The site on this target, a Ner winged helix-turn-helix DNA-binding domain-containing protein from a BD1-7 clade bacterium, posed a mixed chemical problem. An acidic and a basic side chain lay among small helical residues and loop tyrosines, so a binder had to satisfy both charges while covering the surface between them. All structures and effects on binding described here were computed, not measured.

Target: MSKLETTHSPAEDWHPEDIKAEIRKRCGSVAALAQANGYEKPRTFLNVLRMKYPKVEAIIADAIGVPAAEIWPSRYQDPIKIRPLNHRSVA

Starting antibody Fv: VH: EVQLVESGGVLVKPGGSLKLSCAASGFTFSNYGMSWVRQTPEKRLEWVATILGYRGLKYYTDDVKGRFTVSRDNARNNLFLQMSHLRSEDTGIYYCSRIDAEIGIDFWGRGTTLTVSS VL: DIQMTQSPTSLSVSVGETVTITCRISENINNDLAWYQQKEGKSPQLLVYAASNLADGVPSRFSGSGSGTQYSLKINSLQSEDFGNYYCQHGYDISSTFGGGTKVEIK

Computed backbone of the complex, before any changes:
């Protein structure tokens, strides 16, 4: 083995241009994907390339066909799971 | 005129299985993520599962993972929830709901009642 | 994980009163919060989305406000048809988490 690498580097996130290219290949444009999901303008979908927004990440991942944790490893390093409200009601 | 009509809710014994259906009309079904949300006898609303519109990525609340499967038939505008190993805690009204990414759940069905009891 | 606390759990009020329901969330949800009304025997219906936008057909006596981690639904001059249950819900992640609900009933 010439080397063994850990995968926790932020540099392992897909490049924003690669994400946009995959969206264009499957949906025609980032704007088309946004409009199909009720966003008149693509701003929220473009902003997710710089800012965490798990719902929009899930929509993009679904459109591309790649898990969000694979596209943005740096955003999914925390083992804390998304939990439904019925698990979180601690009065 | 969006319509969501659930069916299939009945009385089932613990450990049983059941498939719920939701017929959708009045919109382009394949463009929308869809969810199942249940309401407990105590009137709490609990998200159960979501299936997205493009490739059908599926998400589940923790306590139903491995027991429930959400699916969709985009050609027939149907959403499904296949349930197995049912427990008394699964008792409730099951709503089919449409997800608009900007709004959230913008339409709810009428609900179908599942009772899990001996 | 995102936690939501809705308060109060119930209100006993008269027609004409002003009602405020609060939803607190454990982290910033980018105003991705909705309010739902459920009348007895009916399914929930959308009142407010994106914190402050009224859904179509909702009377102007309803308003939503807030940002960050705290949001409110206000009903000015409550009408007899407004009694029922109210729920907040965030859409920041895919889980569609709901508040515990507020029952608004006649005094």
């Amino acid at each position: 083995m010439s080397k063994l690498e850990t995968t926790h580097s932020p540099a392992e996130d897909w490049h924003p241009e690669d994400i946009k290219a995959e969206i264009r290949k499957r949906c025609g444009s980032v704007a088309a994907l946004a409009q199909a999901n009720g966003y008149e303008k693509p701003r929220t979908f473009l902003n997710v390339l710089r800012m965490k927004y798990p719902k929009v990440e899930a929509i993009i991942a679904d459109a591309i066909g790649v898990p969000a944790a694979e596209i943005w490893p740096s955003r999914y390093q925390d083992p804390i799971k998304i939990r439904p409200l019925n698990h979180r009601s601690v009065a | 005129e969006v319509q969501l009509v659930e069916s299939g809710g009945v009385l089932v014994k613990p450990g049983g299985s059941l498939k719920l259906s939701c017929a959708a009309s009045g919109f382009t079904f394949s463009n929308y993520g869809m969810s199942w949300v249940r309401q407990t006898p105590e009137k709490r609303l609990e998200w159960v599962a979501t299936i997205l519109g493009y490739r059908g990525l599926k998400y589940y609340t923790d306590d139903v993972k491995g027991r429930f499967t959400v699916s969709r038939d985009n050609a027939r505008n149907n959403l499904f929830l296949q349930m197995s190993h049912l427990r008394s805690e699964d008792t409730g009204i099951y709503y089919c709901s449409r997800i608009d990414a900007e709004i959230g759940i913008d339409f709810w069905g009428r609900g179908t009642t599942l009772t899990v009891s001996s | 994980d995102i936690q939501m606390t809705q308060s109060p759990t119930s209100l006993s009020v008269s027609v004409g009163e002003t009602v405020t329901i609060t939803c607190r969330i454990s982290e910033n949800i980018n105003n991705d919060l909705a309010w739902y009304q459920q009348k007895e025997g009916k399914s929930p219906q959308l009142l407010v989305y994106a914190a402050s936008n009224l859904a179509d057909g909702v009377p102007s006596r309803f308003s939503g406000s807030g940002s960050g981690t705290q949001y409110s639904l206000k009903i000015n001059s409550l009408q007899s048809e407004d009694f029922g249950n109210y729920y907040c819900q965030h859409g920041y992640d895919i889980s569609s988490t709901f508040g515990g609900g507020t029952k608004v009933e006649i005094k």

H: and L: mark heavy- and light-chain residues, numbered sequentially along each chain; unprefixed residues belong to the target. Initially, CDR-H2 surrounded Asp62, CDR-H3 met Asn37 and Tyr39, and the light chain engaged Lys52 through Lys55. Each step was compared with the reference, the best design up to that point.

## Step 1: CDR-H2

With H:Tyr54Phe, predicted binding stayed about level. The ring still lay against Cys27, Asp62 and Ala63, now also touching Leu33, and its backbone kept the hydrogen bond to Asp62. The hydroxyl appeared dispensable. The starting design remained the reference.

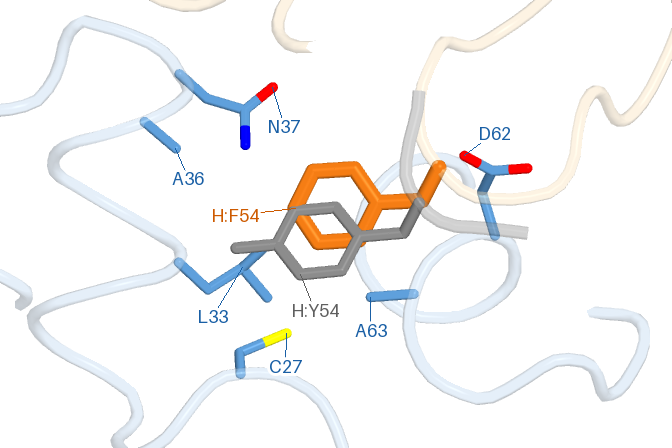
H:Tyr54Phe near Cys27, Leu33, Asp62 and Ala63, with the old side chain gray, the new one orange and target residues blue. These views use one predicted model apiece and draw its polar contacts as dashes; the text goes by what most predictions agree on, which may be fewer bonds.

## Step 2: CDR-H2 and CDR-H3

For H:Tyr54Phe with H:Ala101Asp, the computed verdict was far worse, and no reliable complex emerged. H:Ala101 had sat against Asn37 and Tyr39, hydrogen-bonding to both and to Lys55 through its backbone. Since H:Tyr54Phe alone was neutral, the aspartate was the likely cause, perhaps because this spot left little room for a larger, charged group. The pair was discarded.

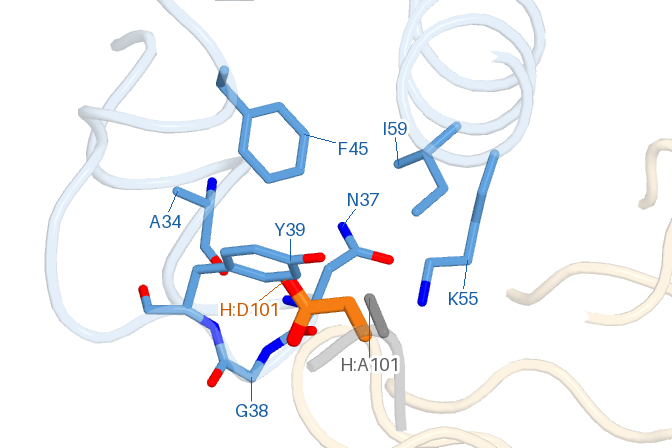
H:Ala101Asp, laid onto the earlier design's pose, near Asn37, Tyr39, Phe45 and Lys55.

## Step 3: CDR-H2 and CDR-L1

H:Gly56Glu with L:Asn30Tyr gave a large predicted loss of affinity, without a dependable pose. The H:Gly56 backbone had bonded to Asp62, whereas L:Asn30 only grazed Tyr53. Glutamate could have repelled Asp62 or strained the loop, but the substitutions were not separated. Neither was kept.

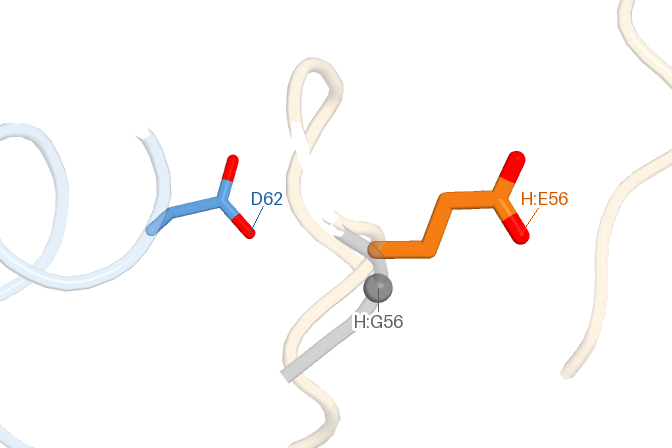
H:Gly56Glu beside Asp62.

## Step 4: CDR-H3 and CDR-L3

Modelled binding rose with H:Glu102Tyr and L:Ser96Tyr. Where the glutamate had contacted only Tyr39, H:Tyr102 covered Gly38 as well and formed a backbone-to-backbone hydrogen bond with Asn37, although H:Ala101 stopped resting on Tyr39. L:Tyr96 reached Lys55, whereas the serine had made no stable contact. Either ring could have helped by covering more surface. This design became the reference.

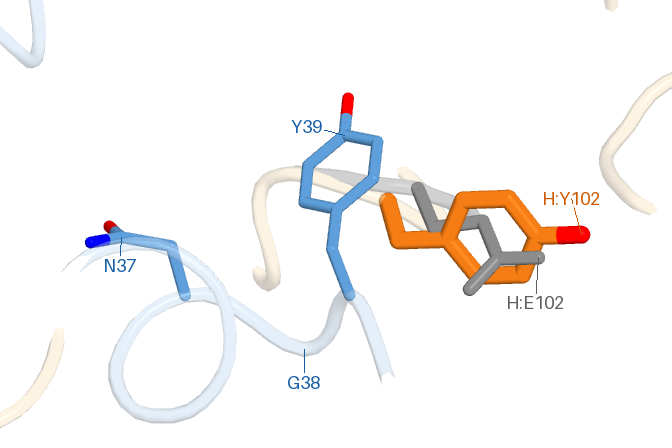
H:Glu102Tyr beside Asn37, Gly38 and Tyr39.

## Step 5: CDR-H3 and CDR-L3

H:Tyr102His with L:Gly91Ile was predicted to be worse. Histidine retained Tyr39 but lost Gly38 and the Asn37 bond, while isoleucine merely brushed Lys55, to which the glycine backbone had bonded. The pose shifted: L:Asp32 gained packing with Lys55, L:Tyr96 lost it, and H:Arg55 lost a bond to the Asp62 backbone. Either substitution could have been responsible, and both were dropped.

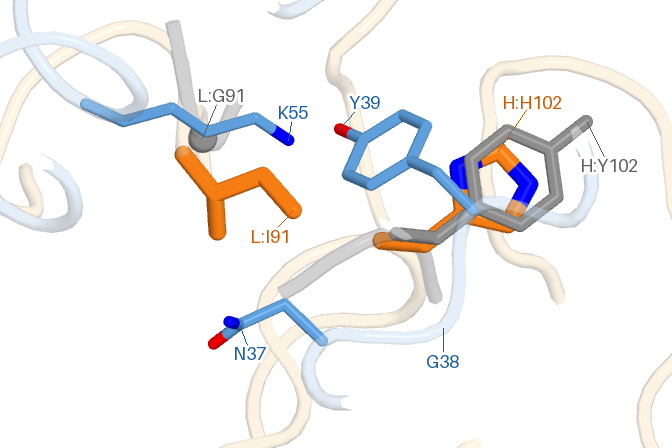
H:Tyr102His and L:Gly91Ile with Asn37, Gly38, Tyr39 and Lys55.

## Step 6: CDR-H2 and CDR-L3

H:Tyr54Phe with L:Tyr92Met produced a large computed loss of affinity and no credible pose. L:Tyr92 had lain across Tyr53 and Pro54, bonding through its hydroxyl to the Lys52 backbone and through its own backbone to that of Lys55. Given the earlier neutrality of H:Tyr54Phe, suspicion fell on methionine, which lacks both ring and hydroxyl. The reference stood.

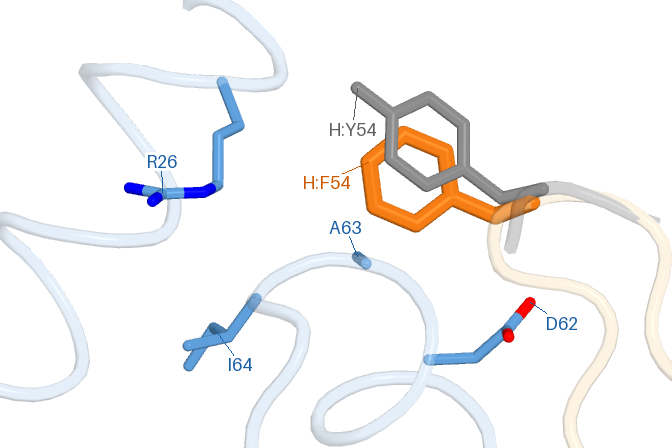
H:Tyr54Phe, laid onto the earlier design's pose, near Arg26, Asp62 and Ala63.

## Step 7: CDR-H2 and CDR-L3

Predicted binding held roughly steady with H:Leu57Ile and L:Ile94Val. H:Ile57 still touched Asp62 but lacked the leucine's backbone bond to it. L:Val94 skimmed Pro54 and Ala58 instead of Lys55 and Ala58, and L:Tyr96 lost contact with Lys55. These conservative exchanges seemed tolerated but were not adopted.

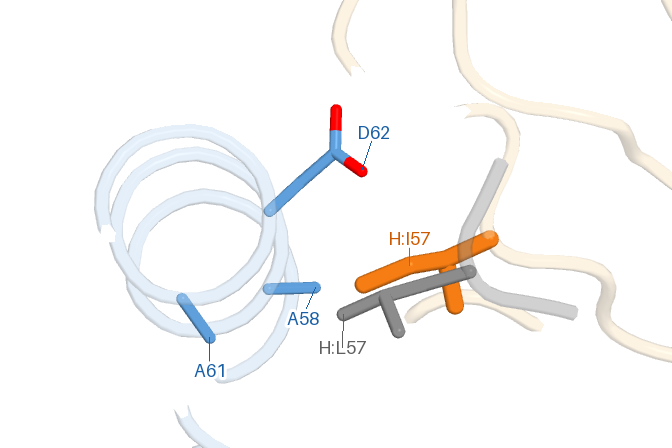
H:Leu57Ile near Ala58, Ala61 and Asp62.

## Step 8: CDR-H2

H:Tyr54Phe with H:Arg55Phe was modelled as better. Position H:54 kept its contacts. H:Arg55 had placed a positive charge near Arg26; phenylalanine removed it, stayed against Asp62 and Gly65, and bonded to the Asp62 backbone through its own backbone instead of its side chain. Contact with Ile64 was lost, as was that between L:Tyr96 and Lys55.

Because H:Tyr54Phe had been neutral in the starting design, H:Phe55 probably supplied the gain, plausibly by relieving repulsion. Both substitutions entered the reference.

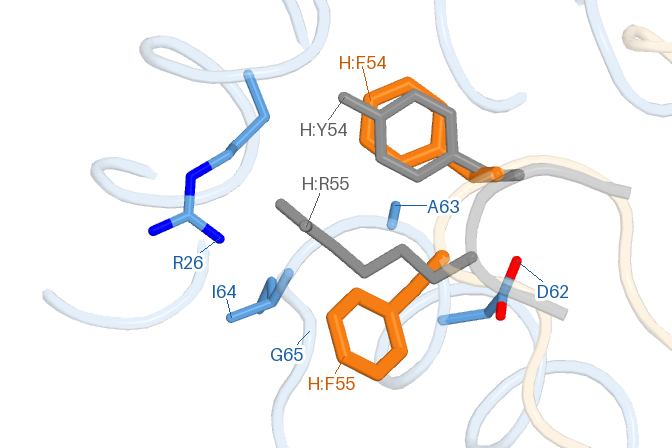
H:Arg55Phe and H:Tyr54Phe near Arg26, Asp62, Ala63 and Gly65.

## Step 9: CDR-H3

H:Tyr102Gln led to a predicted loss of affinity. Like glutamate and histidine before it, glutamine touched only Tyr39, giving up Gly38 and the Asn37 bond. A new bond from the H:Ala101 backbone to Tyr39 did not compensate. This isolated substitution suggested that the broad tyrosine ring helped seat the loop, and tyrosine was retained.

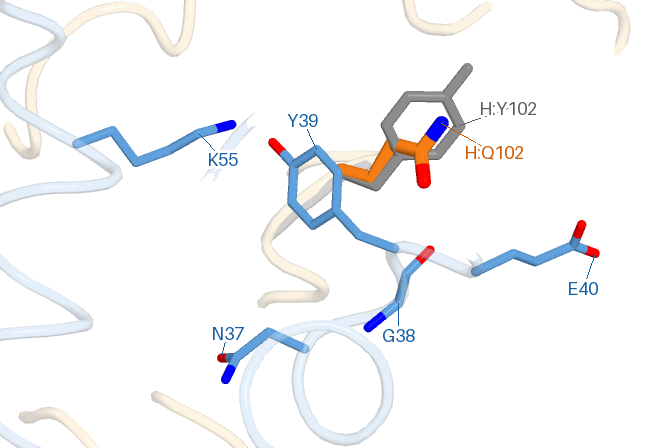
H:Tyr102Gln beside Asn37, Gly38 and Tyr39.

## Step 10: CDR-H2 and CDR-H3

Computed binding fell with H:Phe54Tyr and H:Tyr102Gln. The restored H:Tyr54 added Leu33 to its contacts, and the framework residue H:Lys65 reached Leu85. H:Gln102 again lost Gly38 and Asn37, while H:Ala101 exchanged its Asn37 bond for one to Tyr39. Glutamine alone had already been unfavorable, and the returning hydroxyl did not rescue it. The reference was unchanged.

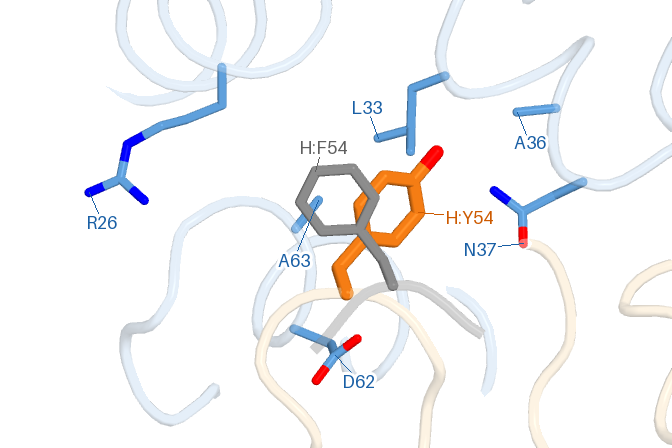
H:Phe54Tyr near Leu33, Asp62 and Ala63.

## Step 11: CDR-H2

H:Leu52Met made little difference in the prediction. Methionine preserved the contacts with Ala58 and Asp62 and extended to Ile59, and L:Tyr92 regained its Lys52 bond, which had lapsed in the reference. A flexible nonpolar chain apparently served as well as leucine, which was kept.

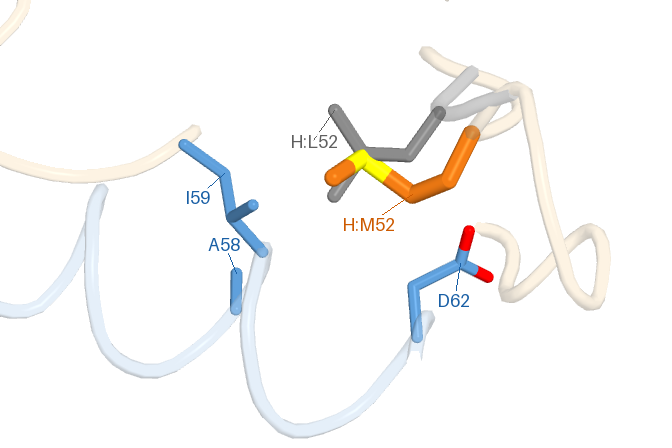
H:Leu52Met against Ala58, Ile59 and Asp62.

## Step 12: CDR-H2 and CDR-L3

H:Leu52Ile with L:Asp93Phe brought a large predicted loss of affinity, and the complex could not be placed reliably. H:Leu52 had rested on Ala58 and Asp62, and L:Asp93 on Pro54. Branching close to the backbone at H:52 or a bulky ring at L:93 might have crowded the target helix. Neither was tested alone or carried forward.

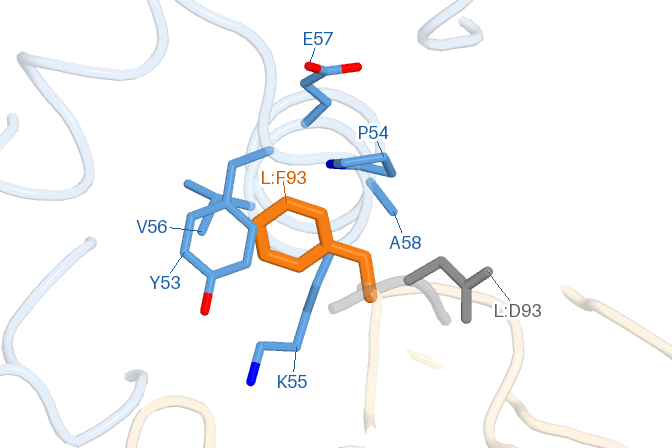
L:Asp93Phe, laid onto the earlier design's pose, near Tyr53, Pro54 and Lys55.

## Step 13: CDR-H2 and CDR-L3

Modelled binding dropped sharply with H:Leu52Ile and L:Tyr92Leu, again without a trustworthy pose. Leucine removed the ring that had covered Tyr53 and Pro54. The result echoed both the L:Met92 variant and the preceding H:Ile52 variant, so the cause remained ambiguous. The pair was rejected.

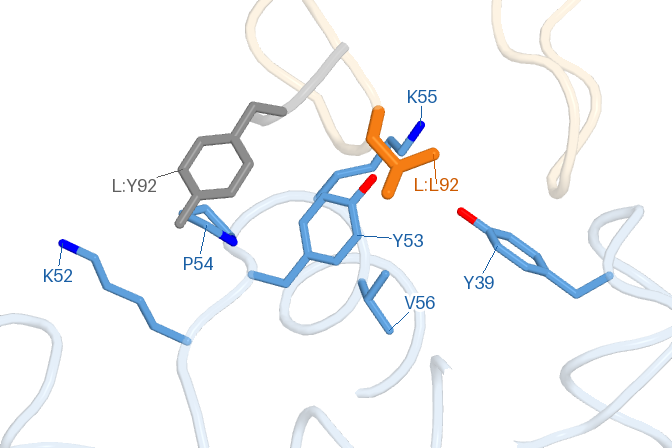
L:Tyr92Leu, laid onto the earlier design's pose, near Lys52, Tyr53, Pro54 and Lys55.

## Step 14: CDR-H3

For H:Asp100Asn, the computed verdict was better. Both residues only grazed Asn37 and Gly38, so local contacts did not explain the gain, although L:Tyr92 recovered its bond to the Lys52 backbone. Removing a charge that had no salt-bridge partner on the target may have lowered the cost of shedding water. This design became the reference.

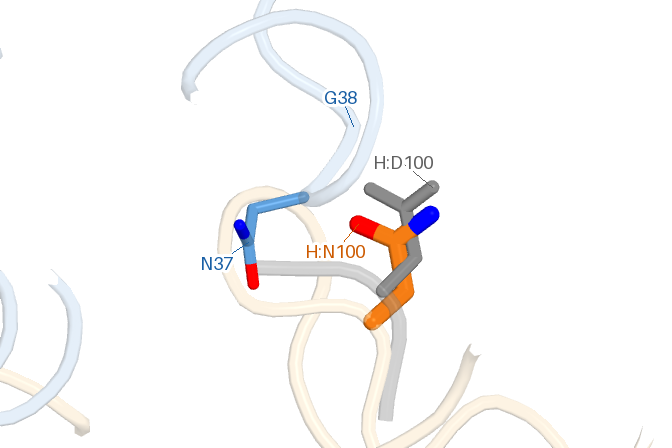
H:Asp100Asn beside Asn37 and Gly38.

## Step 15: CDR-H2

H:Phe54Leu left predicted affinity essentially unchanged. Leucine gave up Arg26 and Cys27 but held Asp62 and Ala63, including the backbone bond to Asp62, and the H:Gly53 backbone also bonded to that aspartate. An aromatic ring therefore seemed optional here, though phenylalanine stayed in the reference.

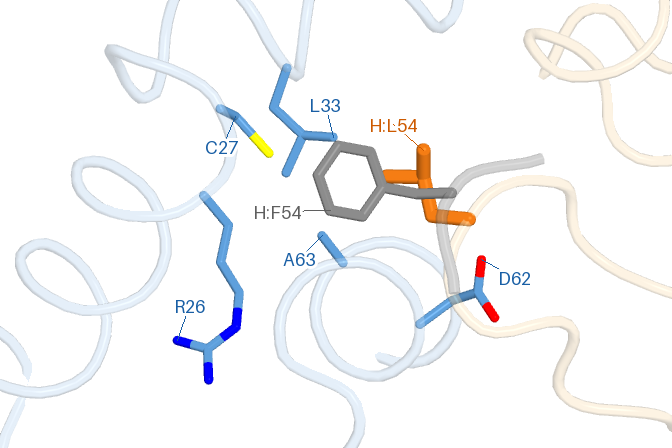
H:Phe54Leu near Arg26, Cys27, Asp62 and Ala63.

## Step 16: CDR-H2 and CDR-H3

Computed binding fell steeply with H:Phe54His and H:Ala101Leu. Histidine lost Arg26 and Cys27, as leucine had done harmlessly. H:Leu101 kept the backbone bonds to Asn37 and Lys55 and added contacts with Tyr39, Phe45 and Ile59, so the contacts alone did not account for the loss. Crowding at H:101 would fit the earlier aspartate result, but the more polar histidine could also have contributed. Neither was retained.

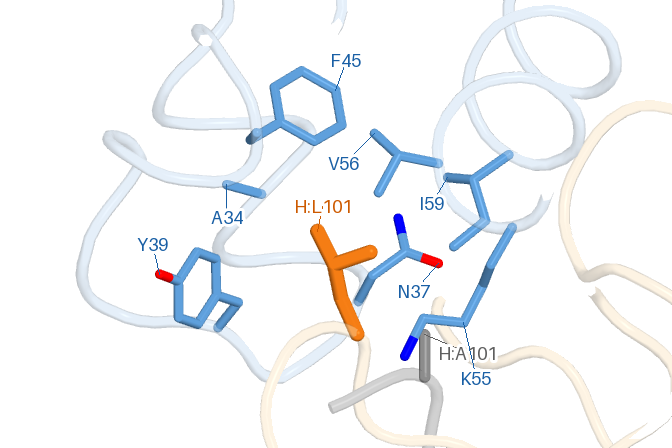
H:Ala101Leu among Asn37, Tyr39, Phe45, Lys55 and Ile59.

## The resulting design

The best design was that of step 14, carrying H:Tyr54Phe, H:Arg55Phe, H:Asp100Asn, H:Glu102Tyr and L:Ser96Tyr. It was predicted to bind far better than the start, with a confidently modelled interface in which L:Tyr96 again touched Lys55.

Final sequence: VH: EVQLVESGGVLVKPGGSLKLSCAASGFTFSNYGMSWVRQTPEKRLEWVATILGFFGLKYYTDDVKGRFTVSRDNARNNLFLQMSHLRSEDTGIYYCSRINAYIGIDFWGRGTTLTVSS VL: DIQMTQSPTSLSVSVGETVTITCRISENINNDLAWYQQKEGKSPQLLVYAASNLADGVPSRFSGSGSGTQYSLKINSLQSEDFGNYYCQHGYDISYTFGGGTKVEIK

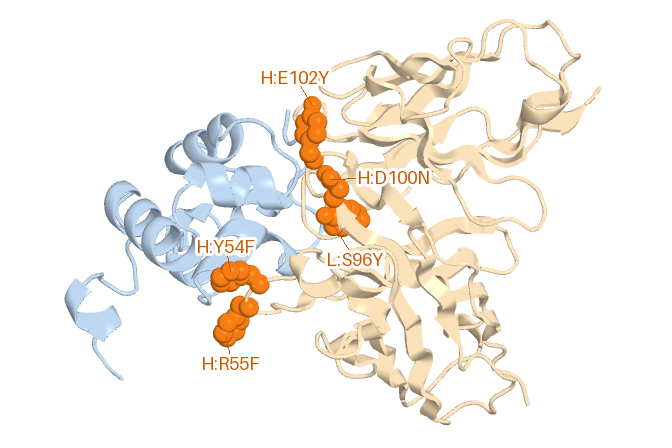
The final complex, with the target pale blue, the binder pale orange and side chains differing from the start as orange spheres.

## What the predictions favored

Around Asp62, the predictions favored backbone hydrogen bonds from H:54 through H:57, flanked by largely nonpolar side chains: leucine or methionine at H:52, phenylalanine, tyrosine or leucine at H:54, and glycine left at H:56. At H:55, near Arg26, phenylalanine was preferred to a positive charge.

Along Asn37 to Tyr39, they favored neutral asparagine at H:100, a small alanine at H:101 and tyrosine at H:102. Around Lys55, the best design kept a salt bridge from L:Asp32, backbone bonds from L:Gly91 and L:Tyr92, and the L:Tyr92 ring over Tyr53 and Pro54. The separate value of L:Tyr96 was not established.

The clearest things to avoid were glutamine at H:102 and aspartate at H:100 or H:101. On evidence from paired substitutions only, the predictions also disfavored losing the L:Tyr92 ring, enlarging H:Gly56, H:Ala101 or L:Gly91, and placing isoleucine at H:52 or phenylalanine at L:93.